The starting design was a nanobody modelled against a cyclophilin-like domain-containing protein from Lactobacillus, with all three CDR loops touching the target. Every structure and binding effect described here was computed rather than measured.

Target sequence: MKKQLLTAIVAVGLITLAGCSQNNNSSQKISSSVSAQSKKKPVKSRKKVSRTNLKIKINGHTVRAHLNNSSAARAFSKKLPTTLTFVDFPRNNSEKMADLNYSLSTKGMPSGHAGDKGTIGYWSPDRRIIFYYGHVDFYPGIHIIGKFDSKNYQRVISNMPNHTRVRITKVK

Starting nanobody: QLQLVESGGGLVQAGGSMRLSCAASGTISGYLVGWHRQAPGKQRELVAKILLDFIKYDDSVKGRFTISRDNTKNTVYLQMNSLKVEDTAVYYCAADRYYSDDGIYWGQGTQVTVSS

Computed backbone of the complex, before any changes:
Amino acid sequence: MKKQLLTAIVAVGLITLAGCSQNNNSSQKISSSVSAQSKKKPVKSRKKVSRTNLKIKINGHTVRAHLNNSSAARAFSKKLPTTLTFVDFPRNNSEKMADLNYSLSTKGMPSGHAGDKGTIGYWSPDRRIIFYYGHVDFYPGIHIIGKFDSKNYQRVISNMPNHTRVRITKVK
Amino acid sequence: QLQLVESGGGLVQAGGSMRLSCAASGTISGYLVGWHRQAPGKQRELVAKILLDFIKYDDSVKGRFTISRDNTKNTVYLQMNSLKVEDTAVYYCAADRYYSDDGIYWGQGTQVTVSS
């Protein structure tokens, strides 16, 4: 059942409350601000901040991924290792979600994003980790914190039963 | 089922200020809440919307209008400053939630009339 009043449905652009084009600059710029912290004589280097590599265990399968350098990704990294319970979102074949009992700071991140296929998200309104195995259009409150690296990610994640316990750890 | 009730409309002189309120019957945290307006003979158009720290304004109201919310009162506000005659419209509150199949909730509207 739709909760809309039928009387004065006007231009679609007005009703798509999430349709703002916050075409923010890539969050990839975050890592460069940290890489400047070498105090040594220039033997070699400035070193970019290393990305955080993840091992994600799902029912005997292992899926590799990495976190980006965003504020929410760094906050999530500090909570690892962790076990989260993932559930289906039944309206689409694009995402699985797990509740957190804590918030991640999103300071400095775009206030919304698309849920791009193959990425790991943080849904800030309800404090959830999202595995995107399909595409989700832009919505305010979606924050991308990582990406899957294993080629089998889509099959493993899409086949995950409802209420699957998923172990997430950092690896080298 | 979420009900939205707007208040605060009325008659105001051009250059004046007015604050609209949208009181919700339940928790609005997690909802994308917006103000829309419809002037006589025109289509309903977005004015401003808010979810957490995401805020968007229509260009015609930037710098004059401020949207805010108080989750403890389940209320969203629209502070309207430097009002112009062209701001005259019925103002509607709307709420949407990504993980809901209920569609968009609308209030009944409140009239704002800006006289020159």

Numbering runs sequentially along each chain, not by an antibody scheme. The binder's Tyr98 and Tyr99, in CDR3, lay against target Phe89, Glu95 and Trp123, flanked by two salt bridges. Leu32 in CDR1 and Leu51, Leu52 and Phe54 in CDR2 covered the target loops bearing Pro125 and Pro140. Each variant was compared with the parent sequence, the best design up to that point.

## Variant 1: positions 54, 97 and 103

Introducing Phe54→Trp + Arg97→Ser + Gly103→Ala left predicted binding about the same, so the parent was kept. The larger ring at 54 reached target Phe138 as well as Pro140, Ser97 gave up a salt bridge to target Asp126, and Ala103 made no lasting contact. Gains and losses in the shifted pose may have cancelled.

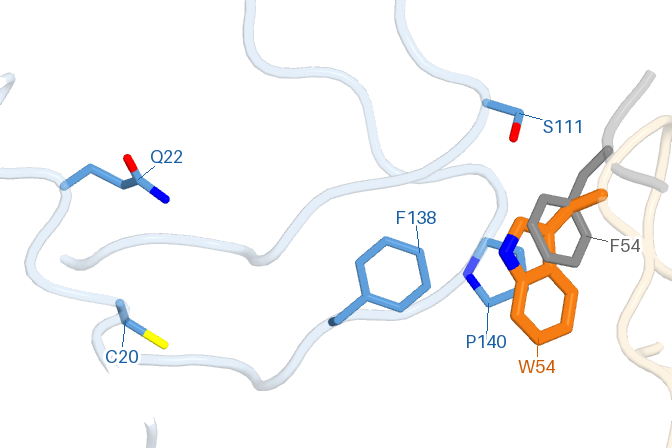
Phe54→Trp near target Ser111, Phe138 and Pro140, with the old side chain gray, the new one orange and target residues blue. In every panel, a dashed line is a polar contact in that particular model; the text counts only contacts that most of the models share.

## Variant 2: position 99

The computed interface for Tyr99→Trp was worse than the parent's, and the mutation was dropped. Tyrosine had fitted among target Phe89, Met97 and Trp123 while hydrogen-bonding to Glu95. The variant could not be placed reliably, but a bulkier ring lacking the hydroxyl plausibly suited this site less well.

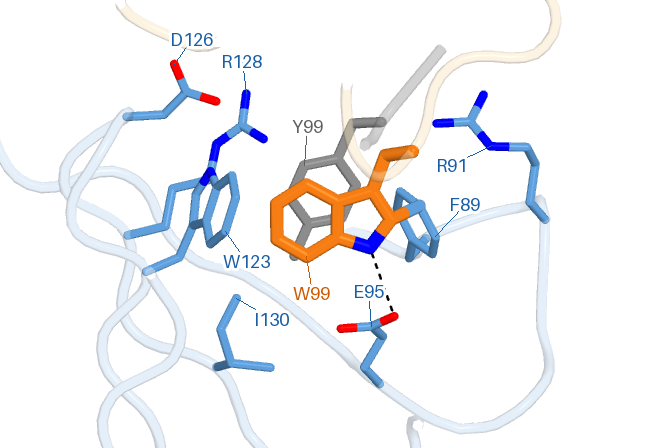
Tyr99→Trp among target Phe89, Glu95 and Trp123.

## Variant 3: position 98

Following Tyr98→Lys, predicted binding was enhanced, and this became the parent sequence. Lysine gave up contact with target Phe89 and Val136 but still lay along Trp123 and Tyr139. As the pose moved, a salt bridge replaced the hydrogen bond to target Glu95, and a backbone hydrogen bond to Arg91 appeared. A long aliphatic chain with a positive tip probably suited this aromatic patch beside an acid.

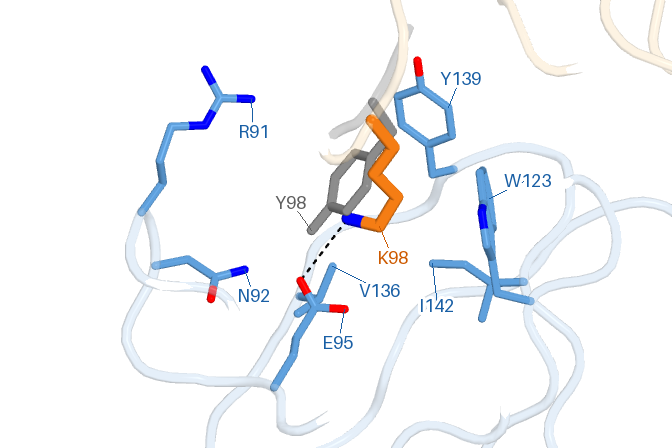
Tyr98→Lys with target Arg91, Glu95, Trp123 and Tyr139.

## Variant 4: positions 29 and 30

Applied to the parent sequence, Ser29→Arg + Gly30→Ser favored modelled binding, and both were carried forward. These CDR1 positions had hardly engaged the target. Ser30 now hydrogen-bonded to target Asp126 and the Pro125 backbone, whereas Arg29 approached the like-charged target Arg127. The new bonds may have outweighed that repulsion and the loss of binder Lys98's salt bridge, though neither mutation was tested alone.

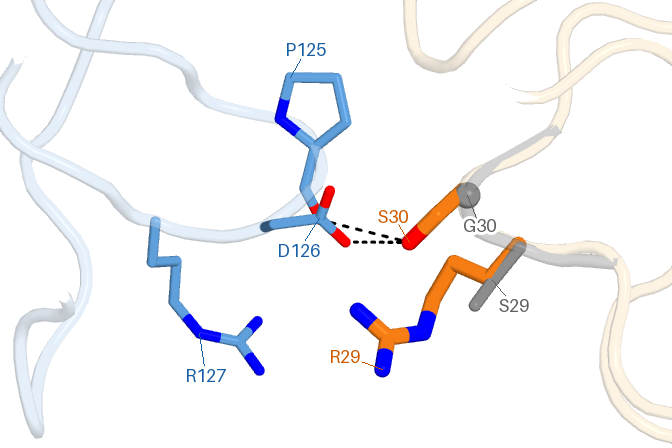
Ser29→Arg + Gly30→Ser beside target Pro125, Asp126 and Arg127, with the old binder overlaid on the new pose.

## Variant 5: positions 54 and 99

Predicted binding under Phe54→Ser + Tyr99→Val was severely impaired, and the pair was discarded. Phe54 had covered target Ser111 and Pro140, and Tyr99 had filled the site around target Met97. No dependable pose emerged, but removing both rings presumably sacrificed much buried surface.

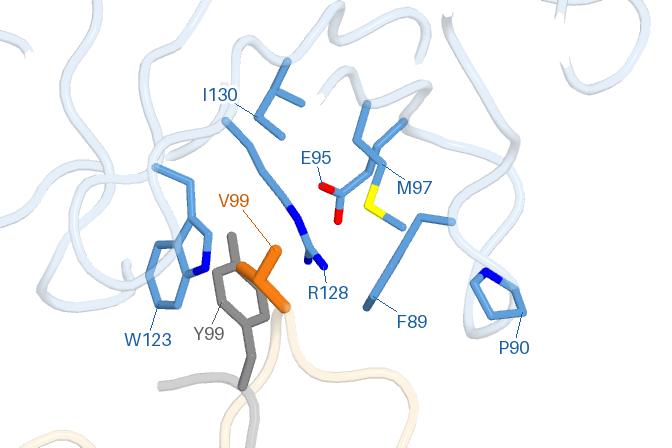
Tyr99→Val among target Phe89, Glu95, Met97 and Trp123.

## Variant 6: position 52

Introducing Leu52→Asp lowered predicted binding, so leucine stayed. Its packing against target Ser124 and Pro125 gave way to a hydrogen bond with Ser124, and binder Arg97 lost its salt bridge as the pose moved. A carboxylate was probably a poor partner for the nonpolar proline ring.

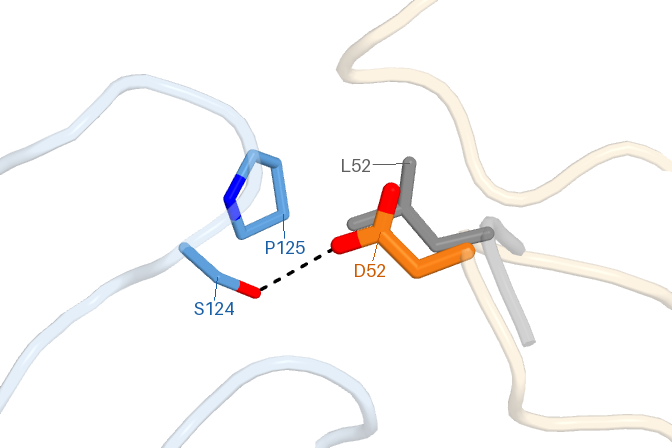
Leu52→Asp beside target Ser124 and Pro125.

## Variant 7: positions 52 and 103

The computed interface for Leu52→Gly + Gly103→Val was far worse than the parent's, and neither was kept. Gly52 lost hold of target Ser124 and Pro125, while Val103 only grazed target Lys3. Binder Tyr99 also slipped off target Pro90 and Met97. Losing leucine again seemed costly, although valine may have contributed.

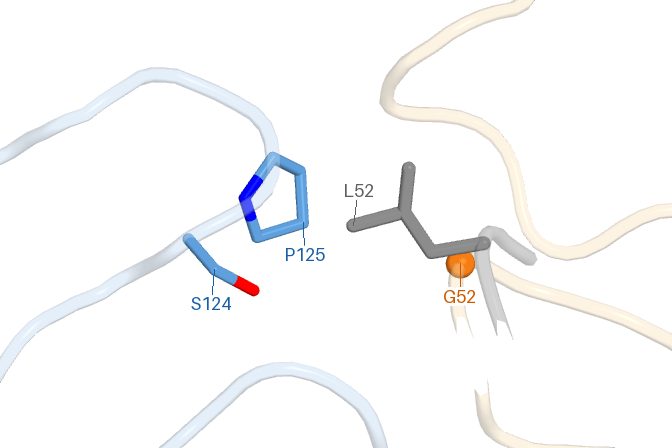
Leu52→Gly beside target Ser124 and Pro125.

## Variant 8: position 102

Following Asp102→Tyr, predicted binding was reduced, and the parent stood. Aspartate had only brushed target Thr7, and tyrosine found no stable partner, so local contacts did not explain the decline. Elsewhere, binder Ser30 lost its bond to the target Pro125 backbone, and binder Arg97 neared the like-charged target Arg128.

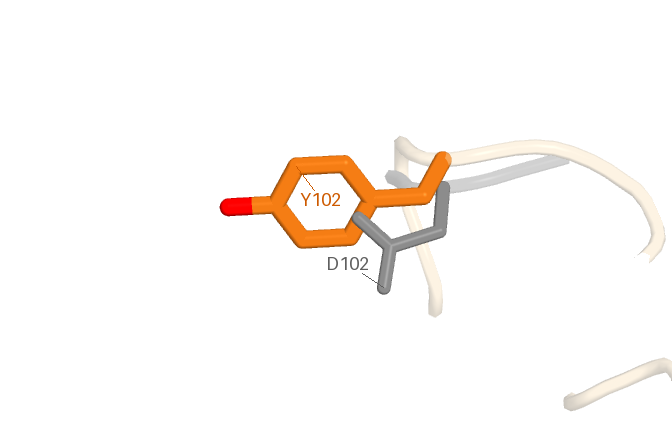
Asp102→Tyr, with no target residue close enough to be drawn.

## Variant 9: position 102

Applied to the parent sequence, Asp102→Thr disfavored modelled binding and was dropped. Threonine merely skimmed target Lys3, yet the same Ser30 bond broke and the same arginines converged. Similar results from such different replacements suggested that aspartate acted indirectly, perhaps by shaping CDR3.

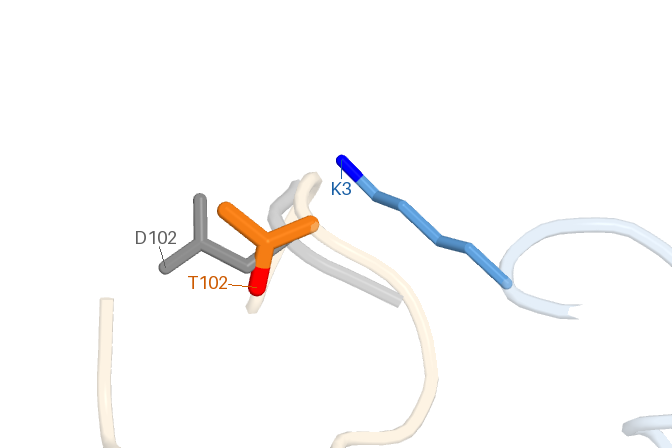
Asp102→Thr near target Lys3, with the old binder overlaid on the new pose.

## Variant 10: positions 53, 97 and 104

Predicted binding under Asp53→Thr + Arg97→Tyr + Ile104→Thr was improved, and all three entered the parent sequence. Tyr97 replaced the salt bridge to target Asp126 with packing and a hydrogen bond. Position 53 stayed peripheral, and Thr104 released target Val10. In the adjusted pose, binder Lys98 regained its salt bridge to target Glu95 and binder Leu32 met target Pro140. The gain could not be assigned to one mutation.

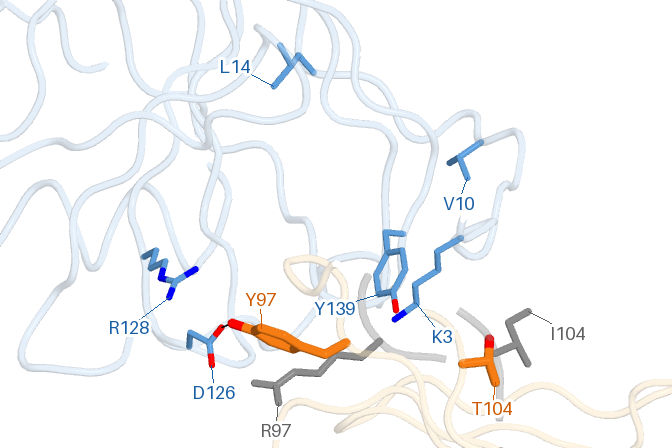
Arg97→Tyr + Ile104→Thr with target Val10, Asp126 and Arg128.

## Variant 11: positions 30, 49 and 97

Introducing Ser30→Tyr + Lys49→Tyr + Tyr97→Met sharply lowered predicted binding, and the set was rejected. Ser30 and Tyr97 had both hydrogen-bonded to target Asp126, while Lys49 had no regular target partner. Disrupting those bonds was a possible cause, but the pose was too uncertain to tell.

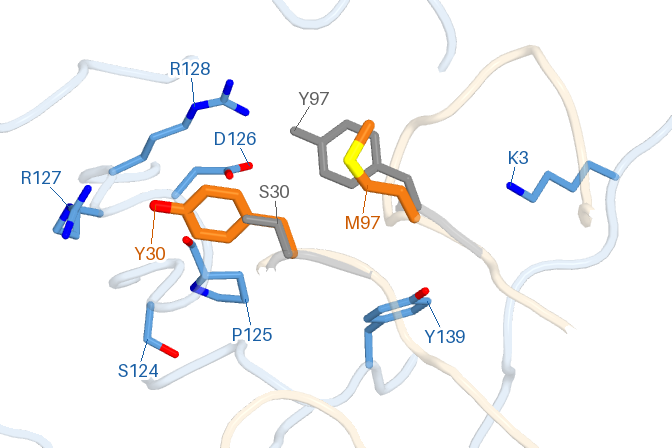
Ser30→Tyr + Tyr97→Met near target Pro125 and Asp126, with the variant overlaid on the parent's pose.

## Variant 12: positions 30 and 98

The computed interface for Ser30→Pro + Lys98→Gly was much worse than that of the parent, which was retained. No trustworthy pose resulted. Proline cannot donate hydrogen bonds as serine can near target Pro125 and Asp126, and glycine has no side chain to reach target Glu95 or Trp123, so either could have hurt.

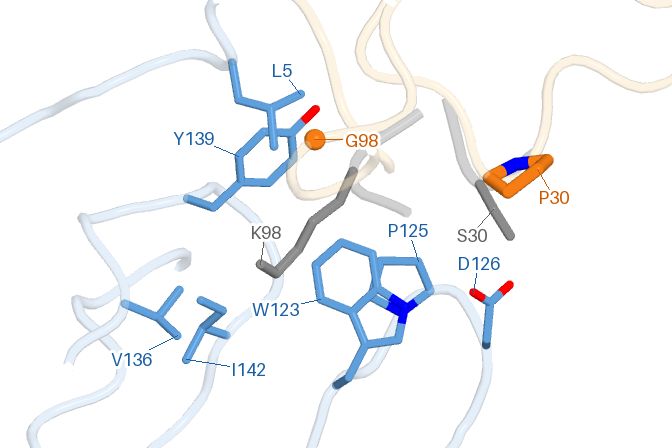
Ser30→Pro + Lys98→Gly near target Trp123, Pro125 and Tyr139, with the variant overlaid on the parent's pose.

## Variant 13: positions 54, 97 and 100

Following Phe54→His + Tyr97→Phe + Ser100→Ala, predicted binding was greatly reduced, and none was adopted. Ser100 had made no consistent contact. With the variant's placement unresolved, the suspects were a more polar ring facing target Phe138 and Pro140 and a missing hydroxyl beside target Asp126.

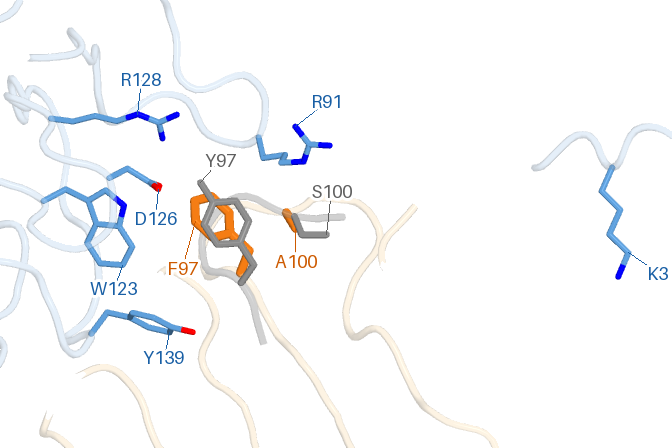
Tyr97→Phe + Ser100→Ala with target Arg91, Asp126 and Arg128.

## Variant 14: positions 32 and 104

Applied to the parent sequence, Leu32→Ile + Thr104→Glu strongly disfavored modelled binding and was set aside. Ile32 kept leucine's contacts with target Tyr139 and Pro140, and the previously unengaged position 104 gained a salt bridge to target Arg91. However, the pose shifted, separating binder Lys98 from target Tyr139 and binder Tyr99 from target Met97 and Trp123. That central packing apparently mattered more than the added charge pair.

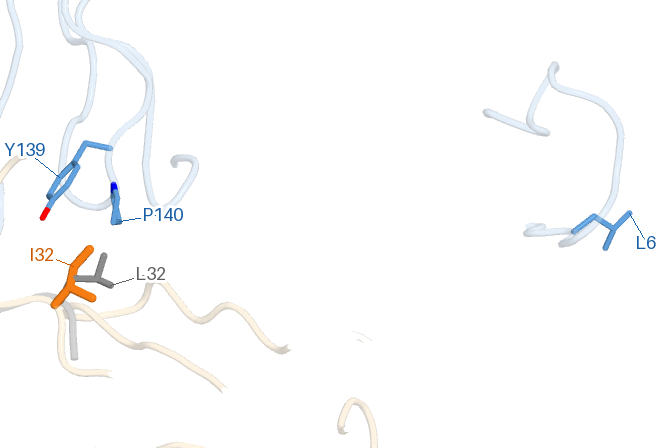
Leu32→Ile beside target Tyr139 and Pro140.

## Variant 15: positions 96, 97 and 103

Predicted binding under Asp96→Asn + Tyr97→Asn + Gly103→Lys was heavily impaired, leaving the parent unchanged. Asn96 gained a hydrogen bond to target Tyr139, but Asn97 abandoned target Asp126 and Lys103 found no partner. Binder Ser30, Tyr99 and Asp101 also lost contacts, suggesting a disturbance across the interface.

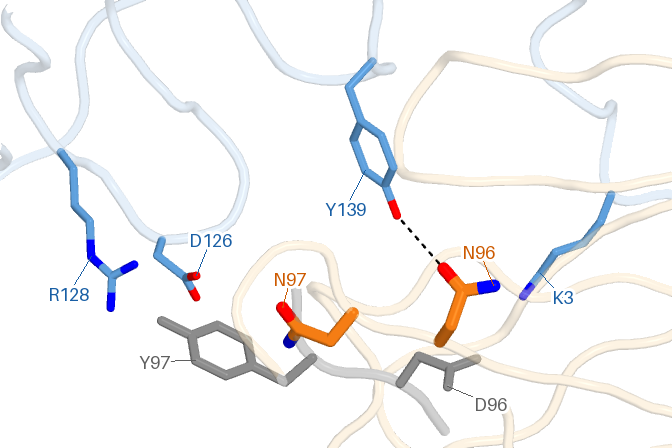
Asp96→Asn + Tyr97→Asn with target Asp126, Arg128 and Tyr139.

## Variant 16: positions 30 and 103

Introducing Ser30→Arg + Gly103→Ile left predicted binding roughly intact, and the parent was kept. Arg30 exchanged serine's hydrogen bonds for a salt bridge to target Asp126 while still resting on Pro125, apparently an even trade. Ile103, like glycine, scarcely reached target Lys3.

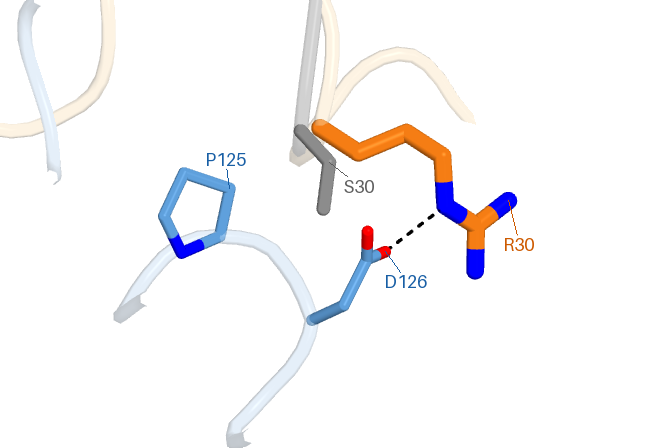
Ser30→Arg beside target Pro125 and Asp126, with the old binder overlaid on the new pose.

## The resulting design

Variant 10 was the best overall, carrying Ser29→Arg + Gly30→Ser + Asp53→Thr + Arg97→Tyr + Tyr98→Lys + Ile104→Thr. Its interface was confidently modelled, and its predicted binding far exceeded that of the start.

Final nanobody: QLQLVESGGGLVQAGGSMRLSCAASGTIRSYLVGWHRQAPGKQRELVAKILLTFIKYDDSVKGRFTISRDNTKNTVYLQMNSLKVEDTAVYYCAADYKYSDDGTYWGQGTQVTVSS

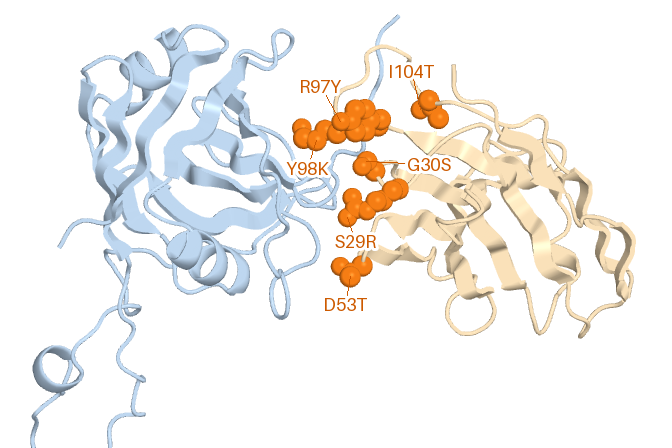
The final complex, with the target pale blue, the binder pale orange and side chains that differ from the start as orange spheres.

## What the predictions favored

At the center, the predictions favored binder Tyr99 against target Phe89, Met97 and Trp123, and a long, positive Lys98 beside target Glu95. Over target Pro125 and Pro140, they favored a hydrophobic cover of binder Leu32, Leu51, Leu52 and a large aromatic at 54. Target Asp126 was best served by hydrogen-bond donors, serine or arginine at binder position 30 and tyrosine at 97, while binder Asp101 paired with target Arg91.

The predictions argued against tryptophan at 99, aspartate at 52 and replacing binder Asp102, despite its slight contact. They also penalized combinations that cut back the side chains at 52, 54, 97, 98 or 99, or that added a peripheral salt bridge while loosening the central packing.